# Designing a nanobody against LpqH, one mutant at a time

The target is LpqH, a mycobacterial cell-envelope lipoprotein known in *M. tuberculosis* as the 19-kDa antigen. The version here comes from an unclassified *Mycobacterium* and may be a single domain of the protein. The binder is a nanobody, a small antibody domain that usually grips its target through three loops, CDR1, CDR2 and CDR3. Nothing here was measured in a laboratory: structures and outcomes alike are computed predictions.

Target sequence: MKSTTTSTDASATHSDSLTLAGTAFPLHDVQCRDMGGAVIVTAKTQSGEGVTVDAAGGKLETLDFSAGGIAYFWEPTSTGGAPPPTLTRDGDNYTVTGKIKQLHDYTKLSDFTFRATCPR

Starting nanobody: QVQLQESGGGLVQAGGSLRLSCAVSGSIKGIYIMDWYRQAPGKQRELVASLFPRDLTEYADSVKGRFTITRDNAKNTVYLQMNSLKPEDTAVYYCHAGRLFLLLLSGEYEYWGQGTQVTVSS

## The site and the starting design

Residues are numbered sequentially along each chain, not by an antibody scheme. The site is mostly the face of a β-sheet. It mixes charge (target Arg33, Asp54, Glu61, Asp64) with greasy or small residues (Met35, Ala38, Ile40, Phe65, Ala71, Phe73), and loop residues Glu75, Leu103 and His104 sit at its edge.

In the starting model, binder Arg54 and Glu58 in CDR2 formed salt bridges with target Asp54 and Arg33. Nearby, Phe52 and Leu56 covered Met35. In CDR3, Arg99 paired with Asp64, Leu100 and Phe101 lay against Thr42, and Glu108 and Tyr109 hydrogen-bonded to His104. Ile31 in CDR1 rested on Thr62 and Asp64.

Each mutant below is compared with the parent, meaning the best-ranked design up to that point.

## K29D + I31G + F101W + L105G

This mutant changed two CDR1 and two CDR3 residues, and it ranked higher than the starting design. Phe101 had touched Thr42, Lys44 and Gly50; Trp101 reached Gly50, Asp64, Phe65, Ser66 and Ala71, with a hydrogen bond to Asp64. Asp29 lay against Phe73, while Gly31 gave up most of Ile31's contact and position 105 touched nothing steadily. The binder also shifted, losing Glu108's bond to His104. Tryptophan's larger aromatic surface and hydrogen-bonding ability may have helped, but the four mutations were not separated. This mutant became the parent.

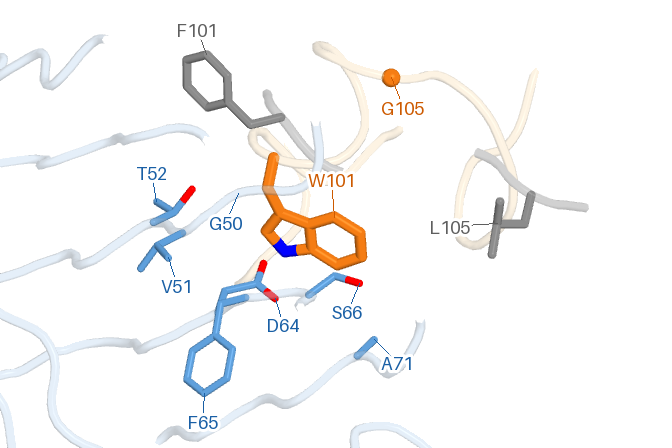
Mutations F101W and L105G beside target residues Gly50, Asp64, Phe65 and Ala71, with the old side chains gray, the new ones orange and the target blue. In every panel, a dashed line is a polar contact in that particular model; the description keeps to bonds found in a majority of the models.

## D29N + R54N + E58M + G105L

These mutations neutralized three charged residues and restored leucine at 105. The mutant ranked far lower, and the model found no dependable placement for it, so its new contacts cannot be read. In the parent, Arg54 was paired with target Asp54 and Glu58 with target Arg33. Asparagine and methionine carry no charge to keep those pairs, a likely contributor, though the blame cannot be divided. The parent stayed.

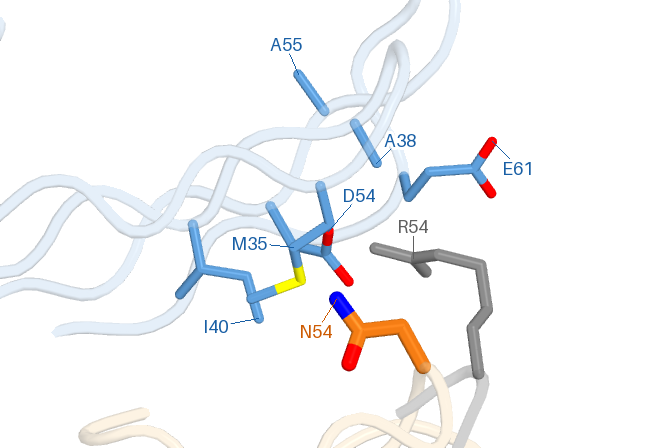
Mutation R54N, laid onto the earlier design's pose, near target residues Asp54, Glu61 and Met35.

## E58A

This single CDR2 mutation was predicted to impair binding. Glu58 had formed a salt bridge with target Arg33 and lain against it; Ala58 only brushed Met35, and neighboring Phe52 lost its own contact with Arg33. The probable reason is that alanine leaves the arginine's positive charge without a partner. The parent was kept.

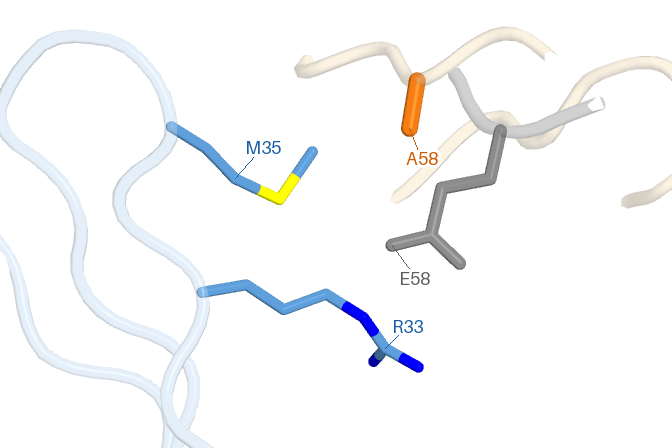
Mutation E58A beside target residues Arg33 and Met35.

## G31A + W101F

With alanine in CDR1 and phenylalanine back in CDR3, the modelled interface deteriorated. Phe101 still covered Asp64, Phe65 and Ala71, but lost Trp101's contacts with Gly50 and Ser66 and its hydrogen bond to Asp64. Ala31 made no steady contact, and Leu100 moved from Thr42 to Thr52. Phenylalanine's side chain cannot hydrogen-bond as tryptophan's can, which may account for part of the loss; G31A was not tested separately. The parent remained in place.

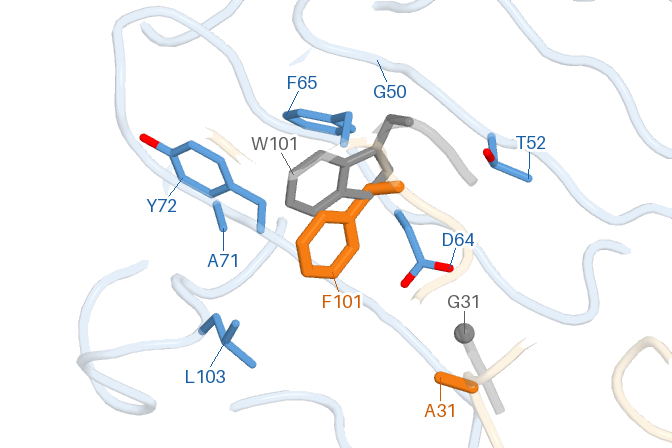
Mutations W101F and G31A near target residues Gly50, Asp64, Phe65 and Ala71.

## L100S

Swapping this CDR3 leucine for serine brought a predicted loss. Leu100 had rested on target Thr42, whereas Ser100 hydrogen-bonded to Thr52. Other contacts appeared too: Trp101 met Glu49 and Leu103, and Gly30's backbone bonded to Glu75. Since the mutant still ranked lower, the greasy bulk of leucine probably mattered more than the added polar contact. The parent did not change.

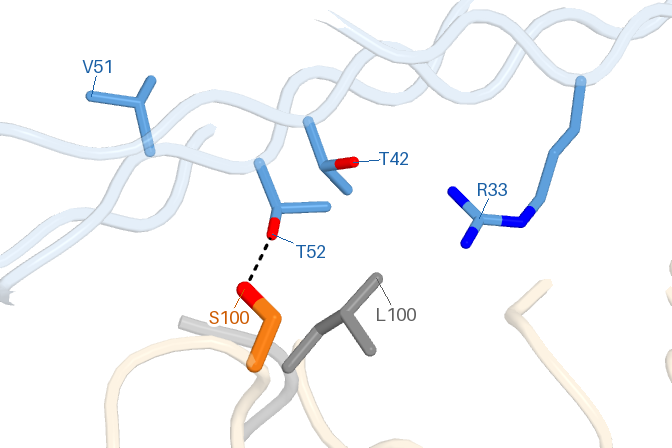
Mutation L100S beside target residues Thr42, Val51 and Thr52.

## S106N

This CDR3 mutation left the ranking about where it was. Neither Ser106 nor Asn106 touched the target steadily, which fits a neutral result. A new hydrogen bond from Gly30's backbone to target Glu75 came with no clear gain. The parent carried on unchanged.

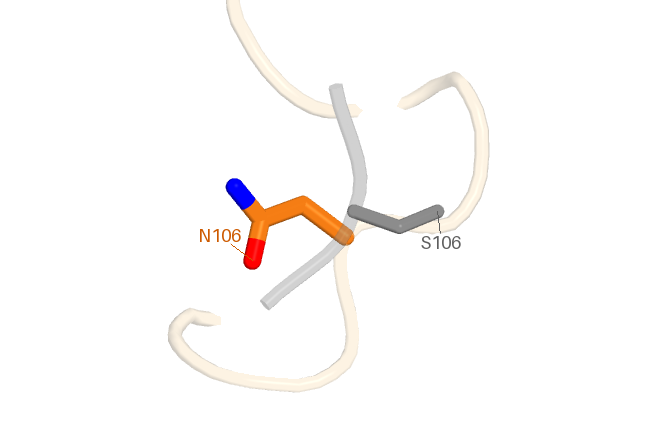
Mutation S106N, with no target residue close enough to be drawn.

## R54F

Here phenylalanine replaced the CDR2 arginine, and the mutant ranked far lower. Arg54 had held a salt bridge with target Asp54; for Phe54 the model offered no trustworthy placement. As the only mutation, it puts the loss squarely on this position. The likely reason is that an uncharged ring cannot replace a positive charge opposite an aspartate. The parent was retained.

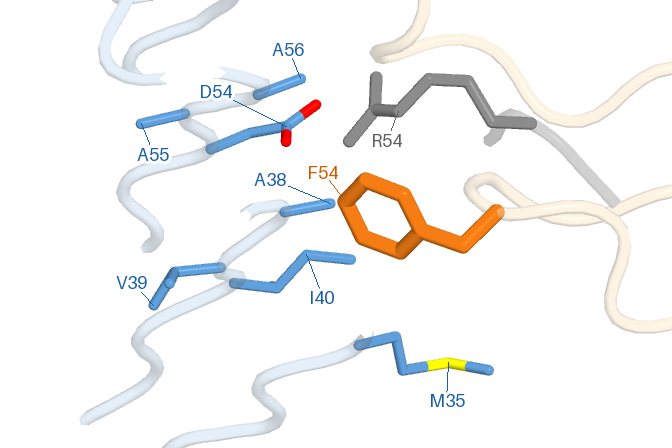
Mutation R54F near target residues Asp54, Met35 and Ile40.

## P53V + R99I + L104E + Y109W

One CDR2 mutation and three in CDR3 together produced a large predicted loss, again without a reliable modelled position. In the parent, Arg99 paired with target Asp64 and touched Leu103, and Tyr109 covered Ala71, Leu103 and His104. Pro53 barely met Asp54, and Leu104 had no steady contact. Isoleucine cannot form Arg99's salt bridge, which probably hurt, but no single mutation can be held responsible. The parent was not replaced.

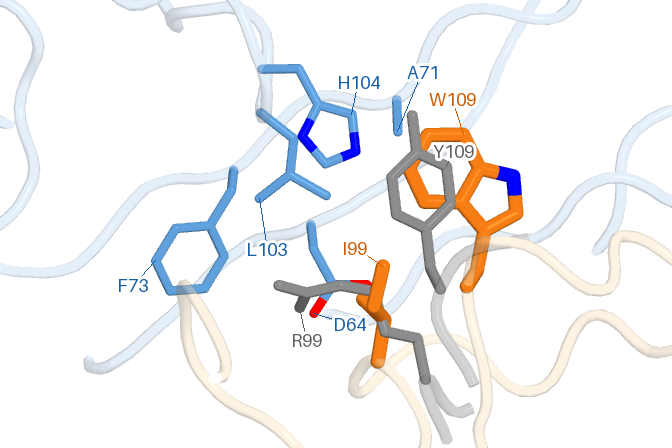
Mutations Y109W and R99I near target residues Asp64, Ala71, Leu103 and His104.

## G30S + P53G

This pair, in CDR1 and CDR2, also ranked far below the parent, with no settled position in the model. Gly30 had made only light contact with Thr62, Phe73 and Glu75, and Pro53 had only grazed Asp54. Contacts that slight do not explain so large a fall. The parent held its place.

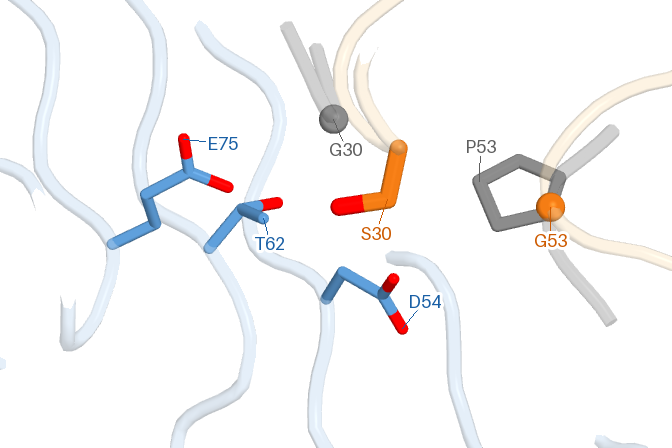
Mutations G30S and P53G, laid onto the earlier design's pose, near target residues Asp54, Thr62 and Glu75.

## F52E + R54T

Two neighboring CDR2 residues changed here, and the modelled interface deteriorated severely, leaving no placement to rely on. Phe52 had covered target Arg33 and Ile40, and Arg54 had paired with Asp54. Threonine cannot supply the lost positive charge, a plausible cause given what R54F did alone; the share due to F52E is unknown. The parent stood.

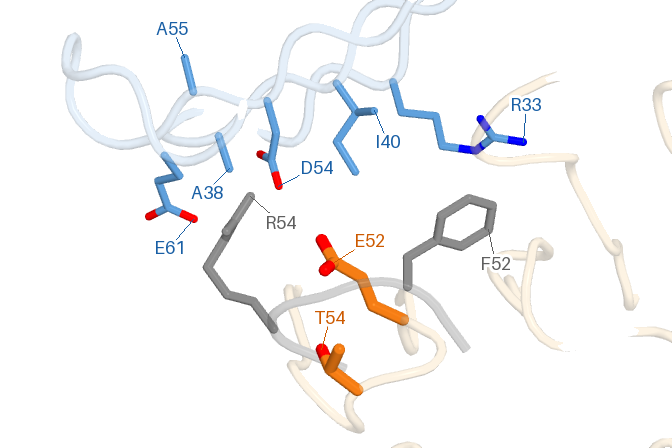
Mutations F52E and R54T near target residues Arg33, Ile40 and Asp54.

## I28L + E110Q

These mutations, in CDR1 and CDR3, were predicted to improve binding. Neither position touched the target steadily before or after. The one contact gained was a hydrogen bond from Gly30's backbone to target Glu75, and the same bond had accompanied S106N without a clear gain. The contacts therefore do not explain the result. This mutant became the new parent.

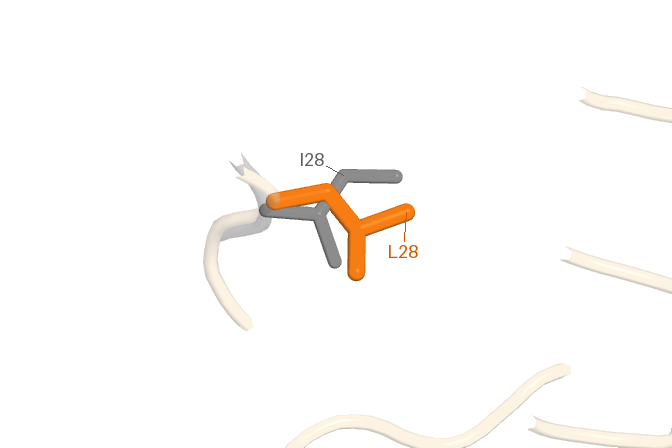
Mutation I28L, with no target residue close enough to be drawn.

## G30S + G31S

Turning both CDR1 glycines into serines sent the ranking far down. Yet the contacts looked fuller: Ser30's side chain hydrogen-bonded to Glu75 in place of Gly30's backbone, and Ser31 lay against Asp64 and Phe73, which Gly31 had scarcely met. Nothing in those contacts accounts for the drop. The parent stayed as it was.

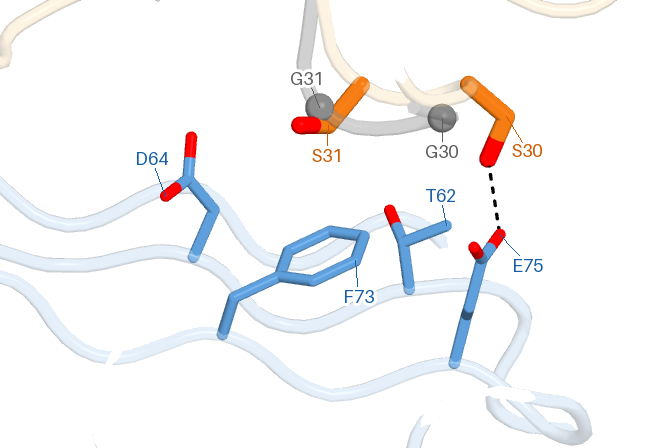
Mutations G30S and G31S beside target residues Thr62, Asp64, Phe73 and Glu75.

## G30S + S106N

With serine at 30 and asparagine at 106, the mutant ranked lower. Ser30 again bonded to target Glu75 through its side chain, and position 106 still touched nothing. Because S106N had been neutral by itself in an earlier parent, suspicion falls on G30S, though this pairing does not prove it. The parent was left unaltered.

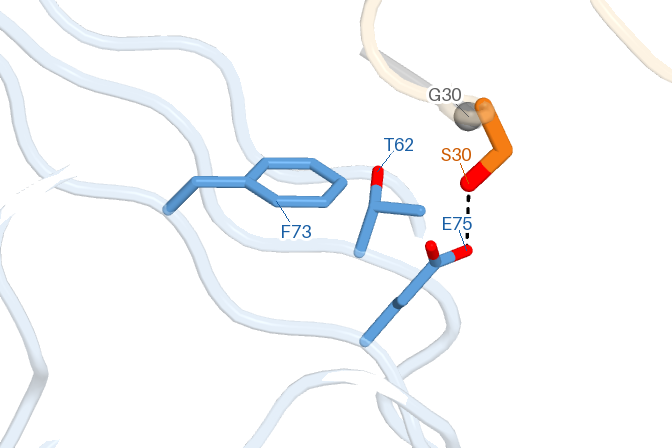
Mutation G30S near target residues Thr62, Phe73 and Glu75.

## L56F + E58L + L100A + L103I

This mutant altered two CDR2 and two CDR3 residues, and it brought a predicted loss. Some contacts grew: Phe56 spread over Met35, Ala38, Val39 and Ile40, and Ile103 met Gly48 and Glu49. Others shrank: Leu58 still touched Arg33 but without the salt bridge, Ala100 barely reached Thr52, and Phe52 and Arg99 lost packing on Arg33 and Asp64. Losing Glu58's charge is a likely factor among several. The parent was carried forward.

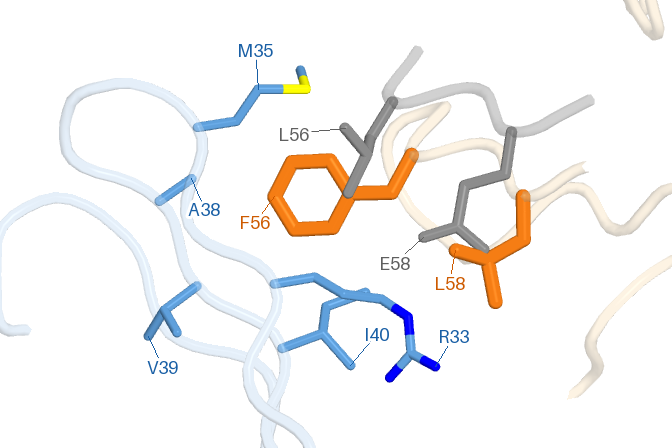
Mutations L56F and E58L near target residues Arg33, Met35, Ala38 and Ile40.

## L102A

Trimming this CDR3 leucine to alanine gave a predicted gain. Neither side chain made steady contact with the target, and no other contact changed notably, so the interface offers no explanation. This mutant replaced the parent.

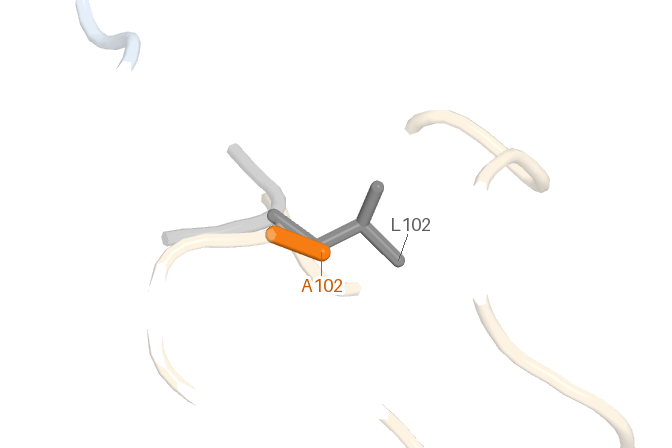
Mutation L102A, with no target residue close enough to be drawn.

## The best design

The L102A mutant finished as the best-ranked design, far above the start. It combines K29D, I31G, F101W, L105G, I28L, E110Q and L102A. Its modelled interface carries only moderate confidence.

Final nanobody: QVQLQESGGGLVQAGGSLRLSCAVSGSLDGGYIMDWYRQAPGKQRELVASLFPRDLTEYADSVKGRFTITRDNAKNTVYLQMNSLKPEDTAVYYCHAGRLWALLGSGEYQYWGQGTQVTVSS

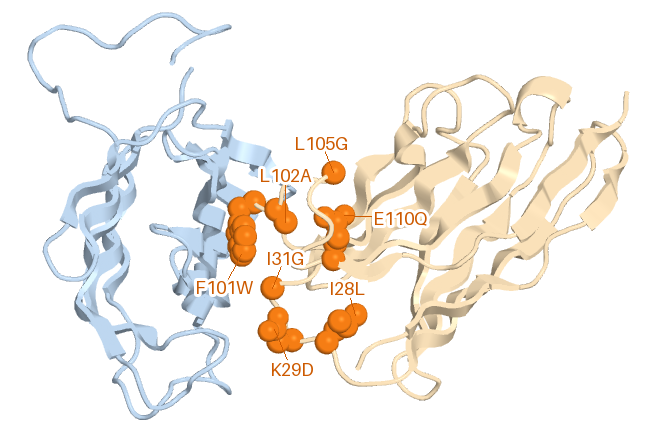
The whole final complex, with the target pale blue, the binder pale orange and the side chains that differ from the start shown as orange spheres.

## What this target wants from a binder

The predictions favor matching the site's charges. Position 54 should carry a positive side chain opposite target Asp54: R54F alone was predicted to be very costly, and both mutants with asparagine or threonine there also fell far. Position 58 should stay acidic to pair with target Arg33, since alanine alone ranked lower. Arginine at 99 suits target Asp64, although its replacement was tested only in a group.

Between those charges, the predictions favor greasy and aromatic side chains. Leucine at 100 did better than serine. Tryptophan at 101, which covers Phe65 and Ala71 while bonding to Asp64, appeared in the better design both times it was compared with phenylalanine, always alongside other mutations. Phe52, Leu56 and Tyr109 make sensible contacts, but no mutant tested them alone.

Serine at 30 is best avoided, as all three mutants carrying it ranked lower, though none isolated it. Extra contacts are a poor guide by themselves: several mutants gained some and still fell. And I28L + E110Q and L102A show that residues away from the target can matter to the prediction, for reasons the contacts leave open.